Editing a minibinder against a TfoX-like protein

The target is a TfoX-like protein from Microbacterium, possibly a single domain of it.

Target sequence: MPLSEAQGELTDRVRALLADEPDLEEKAMFGSRAFLLDEKIVVAVFRDASLLVRVHVEEAASLVLEPGASPAVMGPQRREMGPGWLLVDHDHLDDDTRLLFWLDAARDFRRGQG

Starting binder sequence: LREILRRFRRAKRLILRVEAILNRQGENPEDKRAIQQMLMYPYLVVQPLEDYVERLRRRRRRRRQ

This is the structural model for those sequences.
């Protein structure tokens, strides 16, 4: 499957699973599809169809051990984006239960921030 | 603390404005992807900083007996 097609298909799945969130915004940014609450990114679908997820820093050490998860890195130097930014490989998101797990973690973070 | 948040939010908006201008310039796809990645990094780094400052402000407001 071409990467652009995989990005679009995952984006559609995220949109559907978050459809009942009031005030959710969806924007194209930096070649990705970002989903925002309160003008902050909660998840984003990258060009390679991986999922960027914002999580509680206190939970990041355990969440990073989930299948397909890793600290989010960026650029040719592969610098970490900071605590609480995780990346999830597309190959571990085929199951909507797994996708919803990550979307719930992101929503819990936003709700905990008030 | 409020001034710090205002400066962070302005920085994020400026990064998005730069991306919008560059998207209109018709750059070749390889250069465009490189520029997008270079802009995405600072944008994403600012969000945890905003979250930290907002947490400090909430702790100050909830000072009660």
């Amino acid at each position: 499957m071409p990467l652009s097609e995989a990005q679009g298909e995952l984006t559609d799945r995220v949109r559907a699973l978050l459809a009942d969130e009031p005030d959710l915004e969806e924007k194209a940014m930096f070649g990705s599809r970002a989903f925002l609450l309160d003008e902050k990114i909660v998840v984003a679908v990258f060009r390679d169809a991986s999922l960027l997820v914002r999580v509680h820093v206190e939970e990041a050490a355990s969440l990073v051990l989930e299948p397909g998860a890793s600290p989010a890195v960026m650029g040719p130097q592969r610098r970490e984006m900071g605590p609480g930014w995780l990346l999830v490989d597309h190959d571990h998101l085929d199951d909507d239960t797994r996708l919803l797990f990550w979307l719930d973690a992101a929503r819990d973070f936003r709700r905990g921030q008030g | 603390l409020r001034e710090i948040l205002r400066r962070f939010r302005r920085a994020k908006r400026l990064i998005l404005r730069v991306e919008a201008i560059l998207n209109r310039q018709g750059e070749n796809p390889e250069d465009k992807r490189a520029i997008q990645q270079m802009l995405m990094y600072p944008y994403l780094v600012v969000q945890p900083l905003e979250d930290y400052v907002e947490r400090l402000r909430r702790r100050r407001r909830r000072r009660r007996q």

Every structure and binding outcome here comes from computation, not measurement.

We begin by editing the binder's second helix, Arg33 to Asn and Pro48 to Asp. The predicted effect on binding is strongly favorable. Arg33 lay against the target's Arg47, two positive side chains together, whereas Asn33 hydrogen-bonds to it. Pro48 rested on the target's Arg54 and Trp85; Asp48 forms a salt bridge with the former and a hydrogen bond with the latter. Removing proline may also steady the helix. Either edit could account for the gain, and both enter the template, our best design so far.

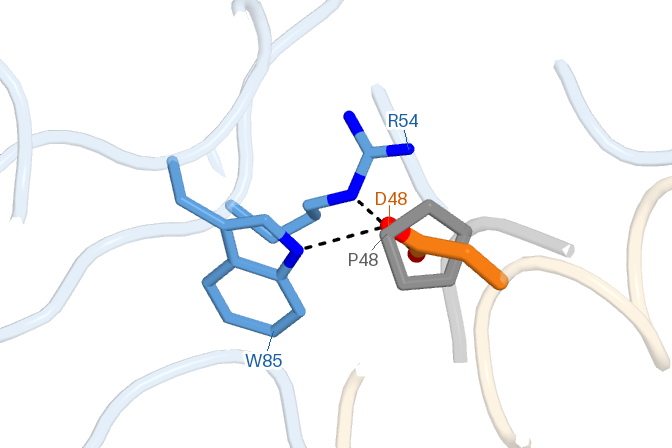
Pro48 to Asp beside the target's Arg54 and Trp85, with the old side chain gray, the new one orange and target residues blue. Only one of the repeated predictions is pictured each time, with dashes for its possible hydrogen bonds; only those that persist from model to model count as bonds in the text.

Next come Met40 to Glu and Leu44 to Ala. Compared with the template, this binder shows a large loss of predicted affinity, and its placement becomes uncertain. Met40 touched the target's Phe30, Phe46 and Met74, and Leu44 its Ile41, Met74, Met81 and Trp85. Adding charge and removing bulk probably both suit this greasy surface poorly.

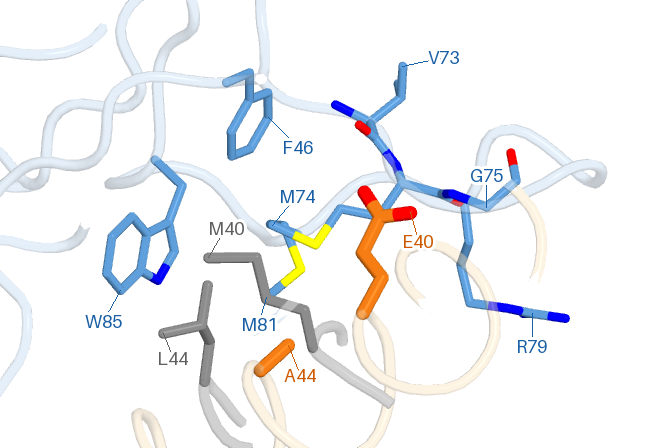
Met40 to Glu and Leu44 to Ala, laid onto the earlier pose, near the target's Phe46, Met74, Met81 and Trp85.

Now we check Tyr43 to Phe with Glu50 to Gln, and the computed result looks like an upgrade. Phe43 keeps tyrosine's contacts with the target's Met29, Phe30 and Ile41, and Gln50 still leans on the target's Lys40. Elsewhere, binder Lys12 gains a hydrogen bond to the target's Glu39 backbone, and binder Leu16 reaches Met29. Shedding a hydroxyl may suit these nonpolar neighbors, though the edits are not tested separately. Both join the template for the trials that follow.

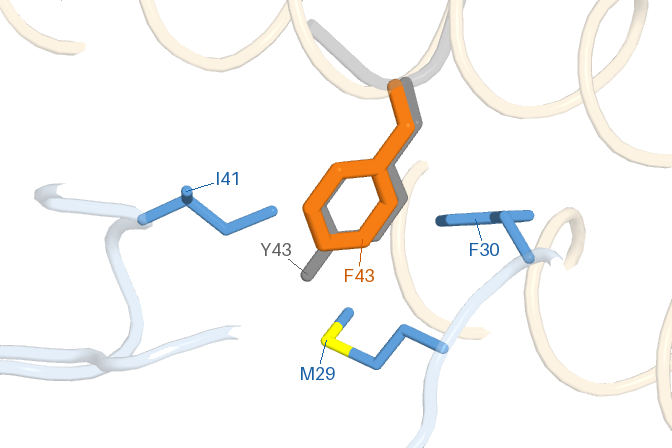
Tyr43 to Phe beside the target's Met29, Phe30 and Ile41.

For Glu19 to Asp with Arg60 to Glu, the predicted effect is unfavorable. Asp19, on the first helix, keeps both the packing and the backbone hydrogen bond to the target's Phe30, and position 60 has no lasting contact either way. The contacts leave this loss unexplained.

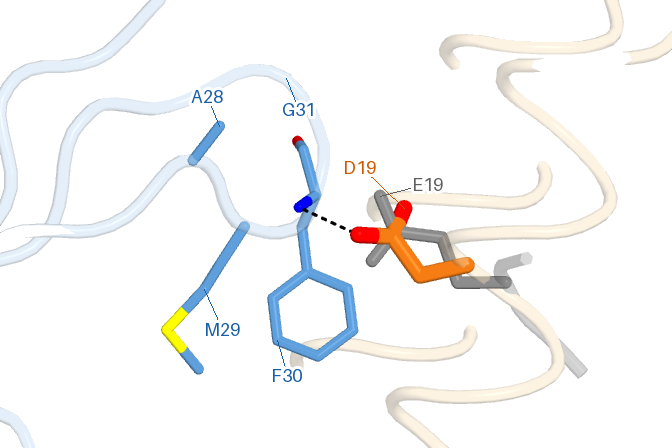
Glu19 to Asp beside the target's Met29, Phe30 and Gly31.

The binder carrying Leu16 to Thr and Phe43 to Val falls far below the template in predicted affinity, with no dependable pose. The original residues, one from each helix, met on the target's Met29 and Phe30. Shorter, beta-branched replacements probably cover less of that patch, and they favor helices less.

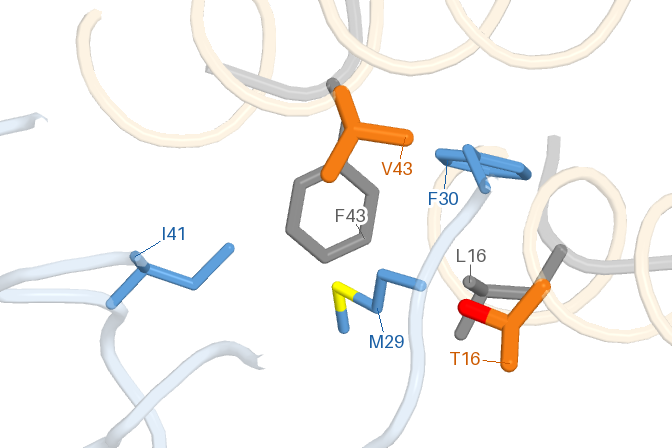
Phe43 to Val and Leu16 to Thr near the target's Met29, Phe30 and Ile41.

We try Lys12 to Leu with Asp48 to Leu, and the prediction is a major downgrade. The model cannot settle on a placement. Leucine can replace neither Lys12's hydrogen bond to the target's Glu39 backbone nor Asp48's polar bonds to its Arg54 and Trp85, which plausibly explains the drop.

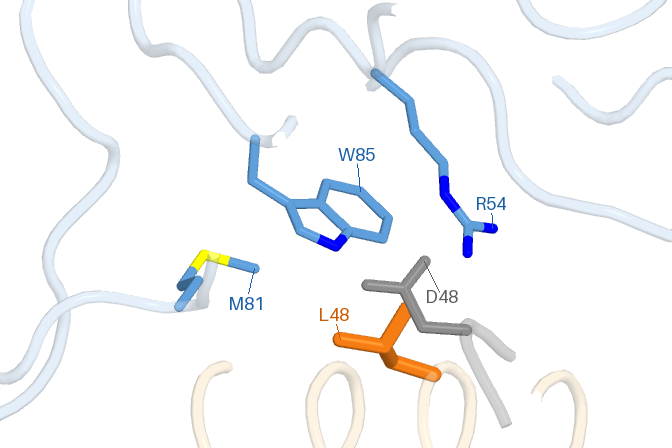
Asp48 to Leu near the target's Arg54, Met81 and Trp85.

With Phe43 to Leu and Glu54 to Ser, the expected effect on binding is strongly unfavorable. Leu43 still touches the target's Phe30 but loses Met29 and Ile41, suggesting that it cannot span the patch as a ring does. Ser54 only grazes the target's Lys40, where glutamate made a salt bridge.

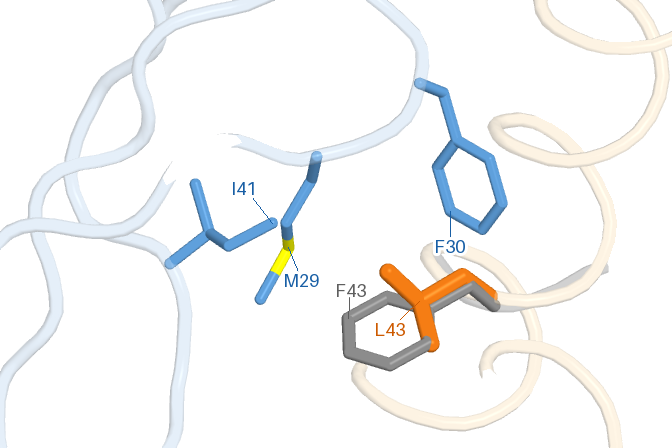
Phe43 to Leu beside the target's Met29, Phe30 and Ile41.

Against the template, Gln36 to Asp with Gln37 to Glu brings a steep loss of modelled affinity. Asp36 turns a hydrogen bond with the target's Arg47 into a salt bridge. But Glu37 gives up glutamine's packing on the target's Met74 and its hydrogen bond to the Gly75 backbone. The first helix also trades contacts, losing those of Lys12, Ile15 and Leu16 and bringing Arg10 near the target's like-charged Arg79. A new salt bridge apparently cannot make up for all this.

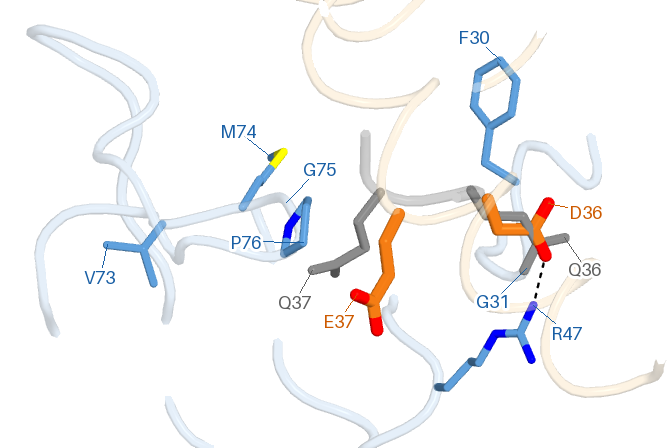
Gln36 to Asp and Gln37 to Glu near the target's Phe30, Arg47, Met74 and Gly75.

Checking Met40 to Ile with Leu44 to Glu, we find a large predicted downgrade and no reliable pose. Isoleucine stays nonpolar but lacks methionine's flexible reach. Glutamate would put a charge where leucine met the target's Ile41, Met81 and Trp85. Either could upset the packing.

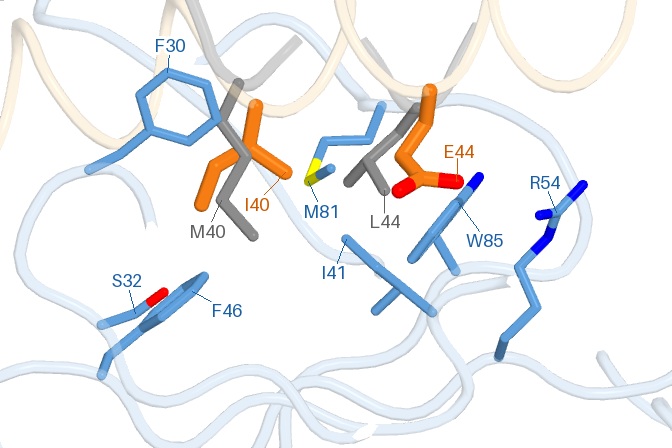
Met40 to Ile and Leu44 to Glu near the target's Phe30, Ile41, Phe46, Met81 and Trp85.

The computed effect of Met40 to Ala with Phe43 to Leu is also strongly unfavorable, leaving the binder's position in doubt. Both edits shrink side chains that lay on the target's Phe30, so the likely cost is an underfilled hydrophobic core.

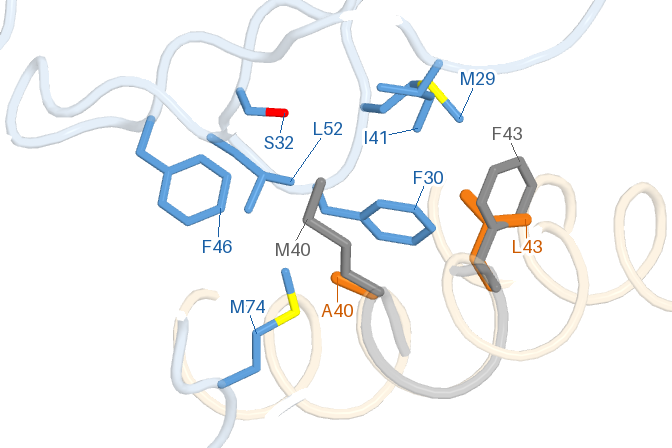
Met40 to Ala and Phe43 to Leu near the target's Met29, Phe30, Ile41 and Phe46.

Carrying Gln50 to Asn and Asp51 to Leu, the binder loses much predicted affinity relative to the template, and no convincing pose emerges. Asp51 paired with the target's Lys40 and Arg110, which leucine cannot do. The shorter Asn50 may also fall short of Lys40.

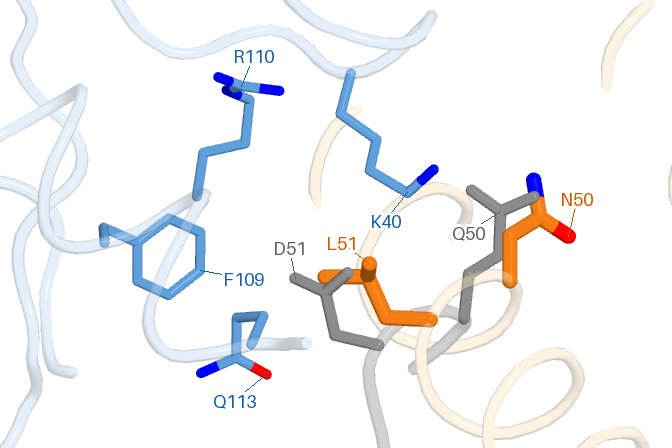
Asp51 to Leu and Gln50 to Asn near the target's Lys40, Arg110 and Gln113.

We turn to Ile15 to Gln with Tyr41 to Leu, which computes as a severe downgrade without a trustworthy placement. Ile15 gave the target's Phe30 a nonpolar neighbor. Tyr41 lay against the target's Met74, Arg79 and Met81 and hydrogen-bonded to Arg79. The replacements probably weaken both patches.

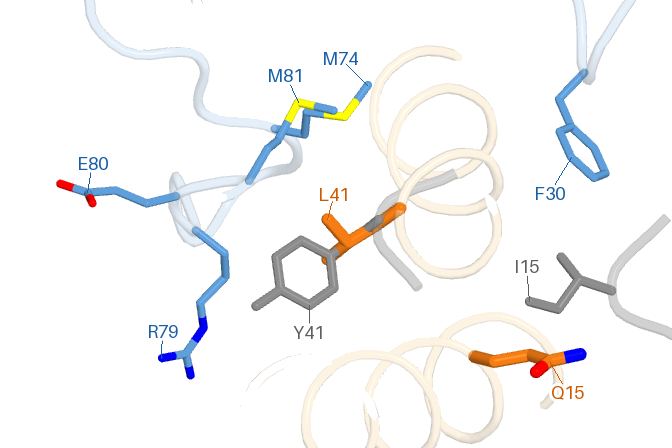
Tyr41 to Leu and Ile15 to Gln near the target's Phe30, Met74, Arg79 and Met81.

For Leu16 to Lys with Gln47 to Asn, the predicted effect is heavily unfavorable, and the pose is unresolved. Lysine brings a charge to the spot facing the target's Met29 and Phe30. Asparagine keeps glutamine's amide but may be too short for its hydrogen bond to the target's Ile41 backbone.

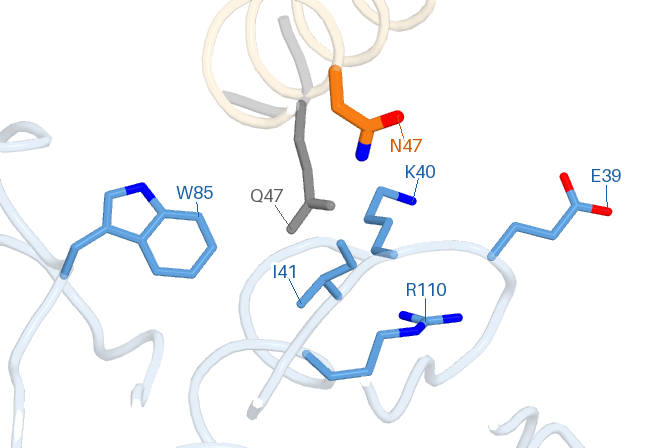
Gln47 to Asn near the target's Lys40, Ile41 and Trp85.

The binder with Gln36 to Met and Arg58 to Asn shows far lower predicted affinity than the template. Met36 still touches the target's Phe30 but drops the hydrogen bond to its Arg47. Asn58 loses arginine's bond to the target's Gln113 backbone. These polar links may matter even at the ends of the interface.

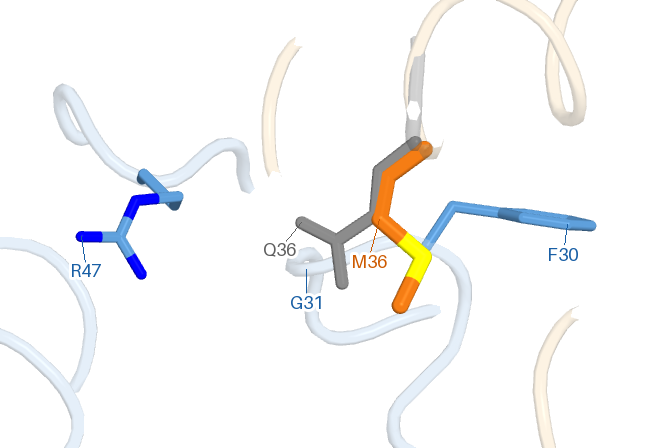
Gln36 to Met beside the target's Phe30, Gly31 and Arg47.

We check Leu39 to Ala with Arg55 to His, and it looks like a large downgrade in the model. Ala39 still meets the target's Phe30, presumably over less area. His55 loses arginine's hydrogen bond to the target's Gln113, and the salt bridge from binder Glu54 to target Lys40 disappears too.

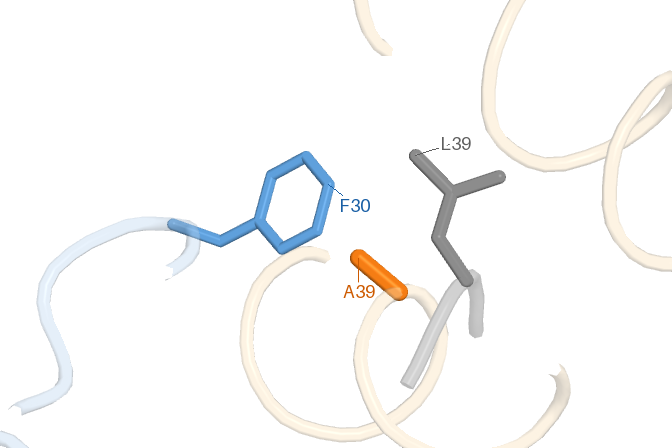
Leu39 to Ala beside the target's Phe30.

Glu19 to Phe with Tyr41 to Phe has a strongly unfavorable predicted effect. Phe19 touches the target's Phe30 but cannot keep the backbone hydrogen bond. Phe41 retains the target's Arg79 and Met81, yet loses Met74 and the hydrogen bond to Arg79. Unlike the hydroxyl at position 43, this one had a partner, which may contribute to the loss.

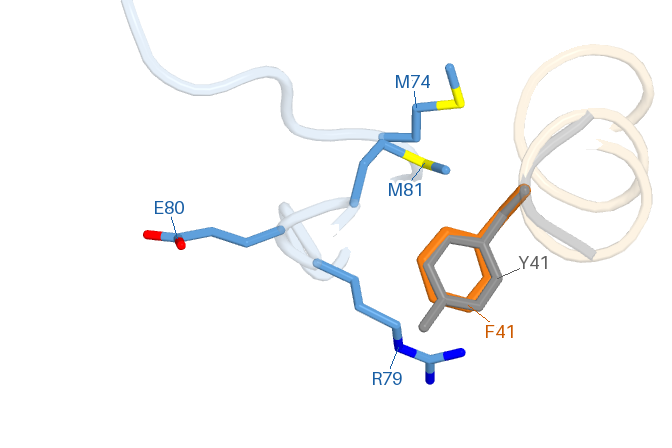
Tyr41 to Phe beside the target's Met74, Arg79 and Met81.

With Ala34 to Asp and Gln47 to Val, predicted affinity drops well below the template's, a large loss. Asp34 still contacts the target's Pro76. Val47 leaves the target's Lys40 and Ile41, forfeiting the backbone hydrogen bond, and merely brushes Arg54 and Trp85. Binder Phe43 also loses Ile41, suggesting that Gln47 helps seat the helix.

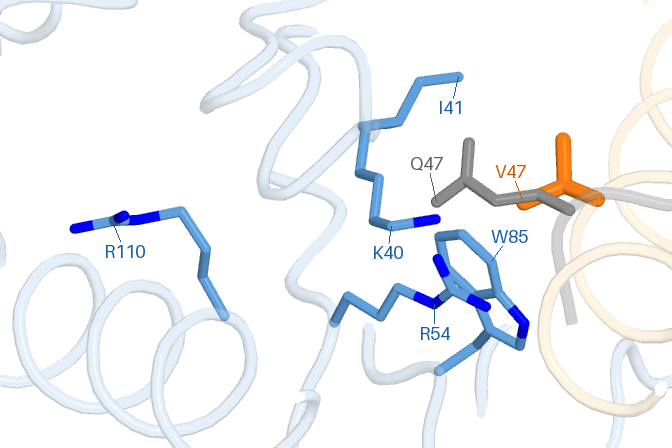
Gln47 to Val near the target's Lys40, Ile41, Arg54 and Trp85.

The best design overall therefore carries Arg33 to Asn, Tyr43 to Phe, Pro48 to Asp and Glu50 to Gln. It is predicted to bind far better than the starting design, with a confidently modelled interface.

Final binder sequence: LREILRRFRRAKRLILRVEAILNRQGENPEDKNAIQQMLMYPFLVVQDLQDYVERLRRRRRRRRQ

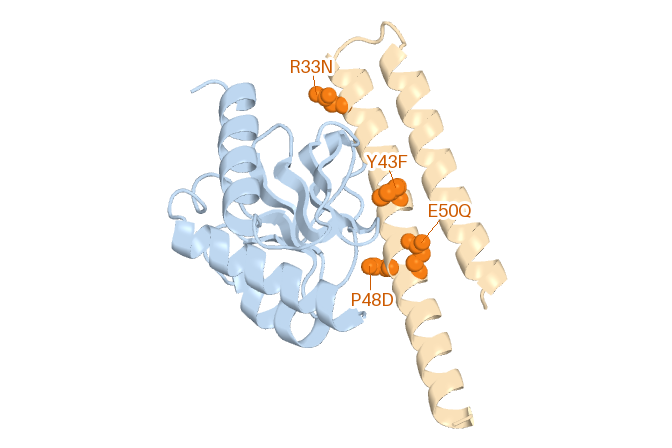
The final complex, with the target pale blue, the binder pale orange and side chains that differ from the start as orange spheres.

So what does this target want? Because the edits came in pairs, individual preferences remain inferences. The predictions favor a well-filled nonpolar center: binder Ile15, Leu16, Leu39, Met40 and an aromatic Phe43 around the target's Phe30, with Leu44 against its Ile41, Met81 and Trp85.

Around that center, they favor polar side chains that reach a partner. Binder Asn33 and Gln36 meet the target's Arg47, and Tyr41 meets its Arg79. The acidic Asp48, Asp51 and Glu54 face the target's Arg54, Arg110 and Lys40. Binder Lys12, Glu19, Gln37, Gln47 and Arg58 bond to the target's backbone, and Arg55 to its Gln113.

The predictions argue against shrinking or charging the central side chains, and against shortening the polar ones or trading their hydrogen bonds and salt bridges for nonpolar bulk.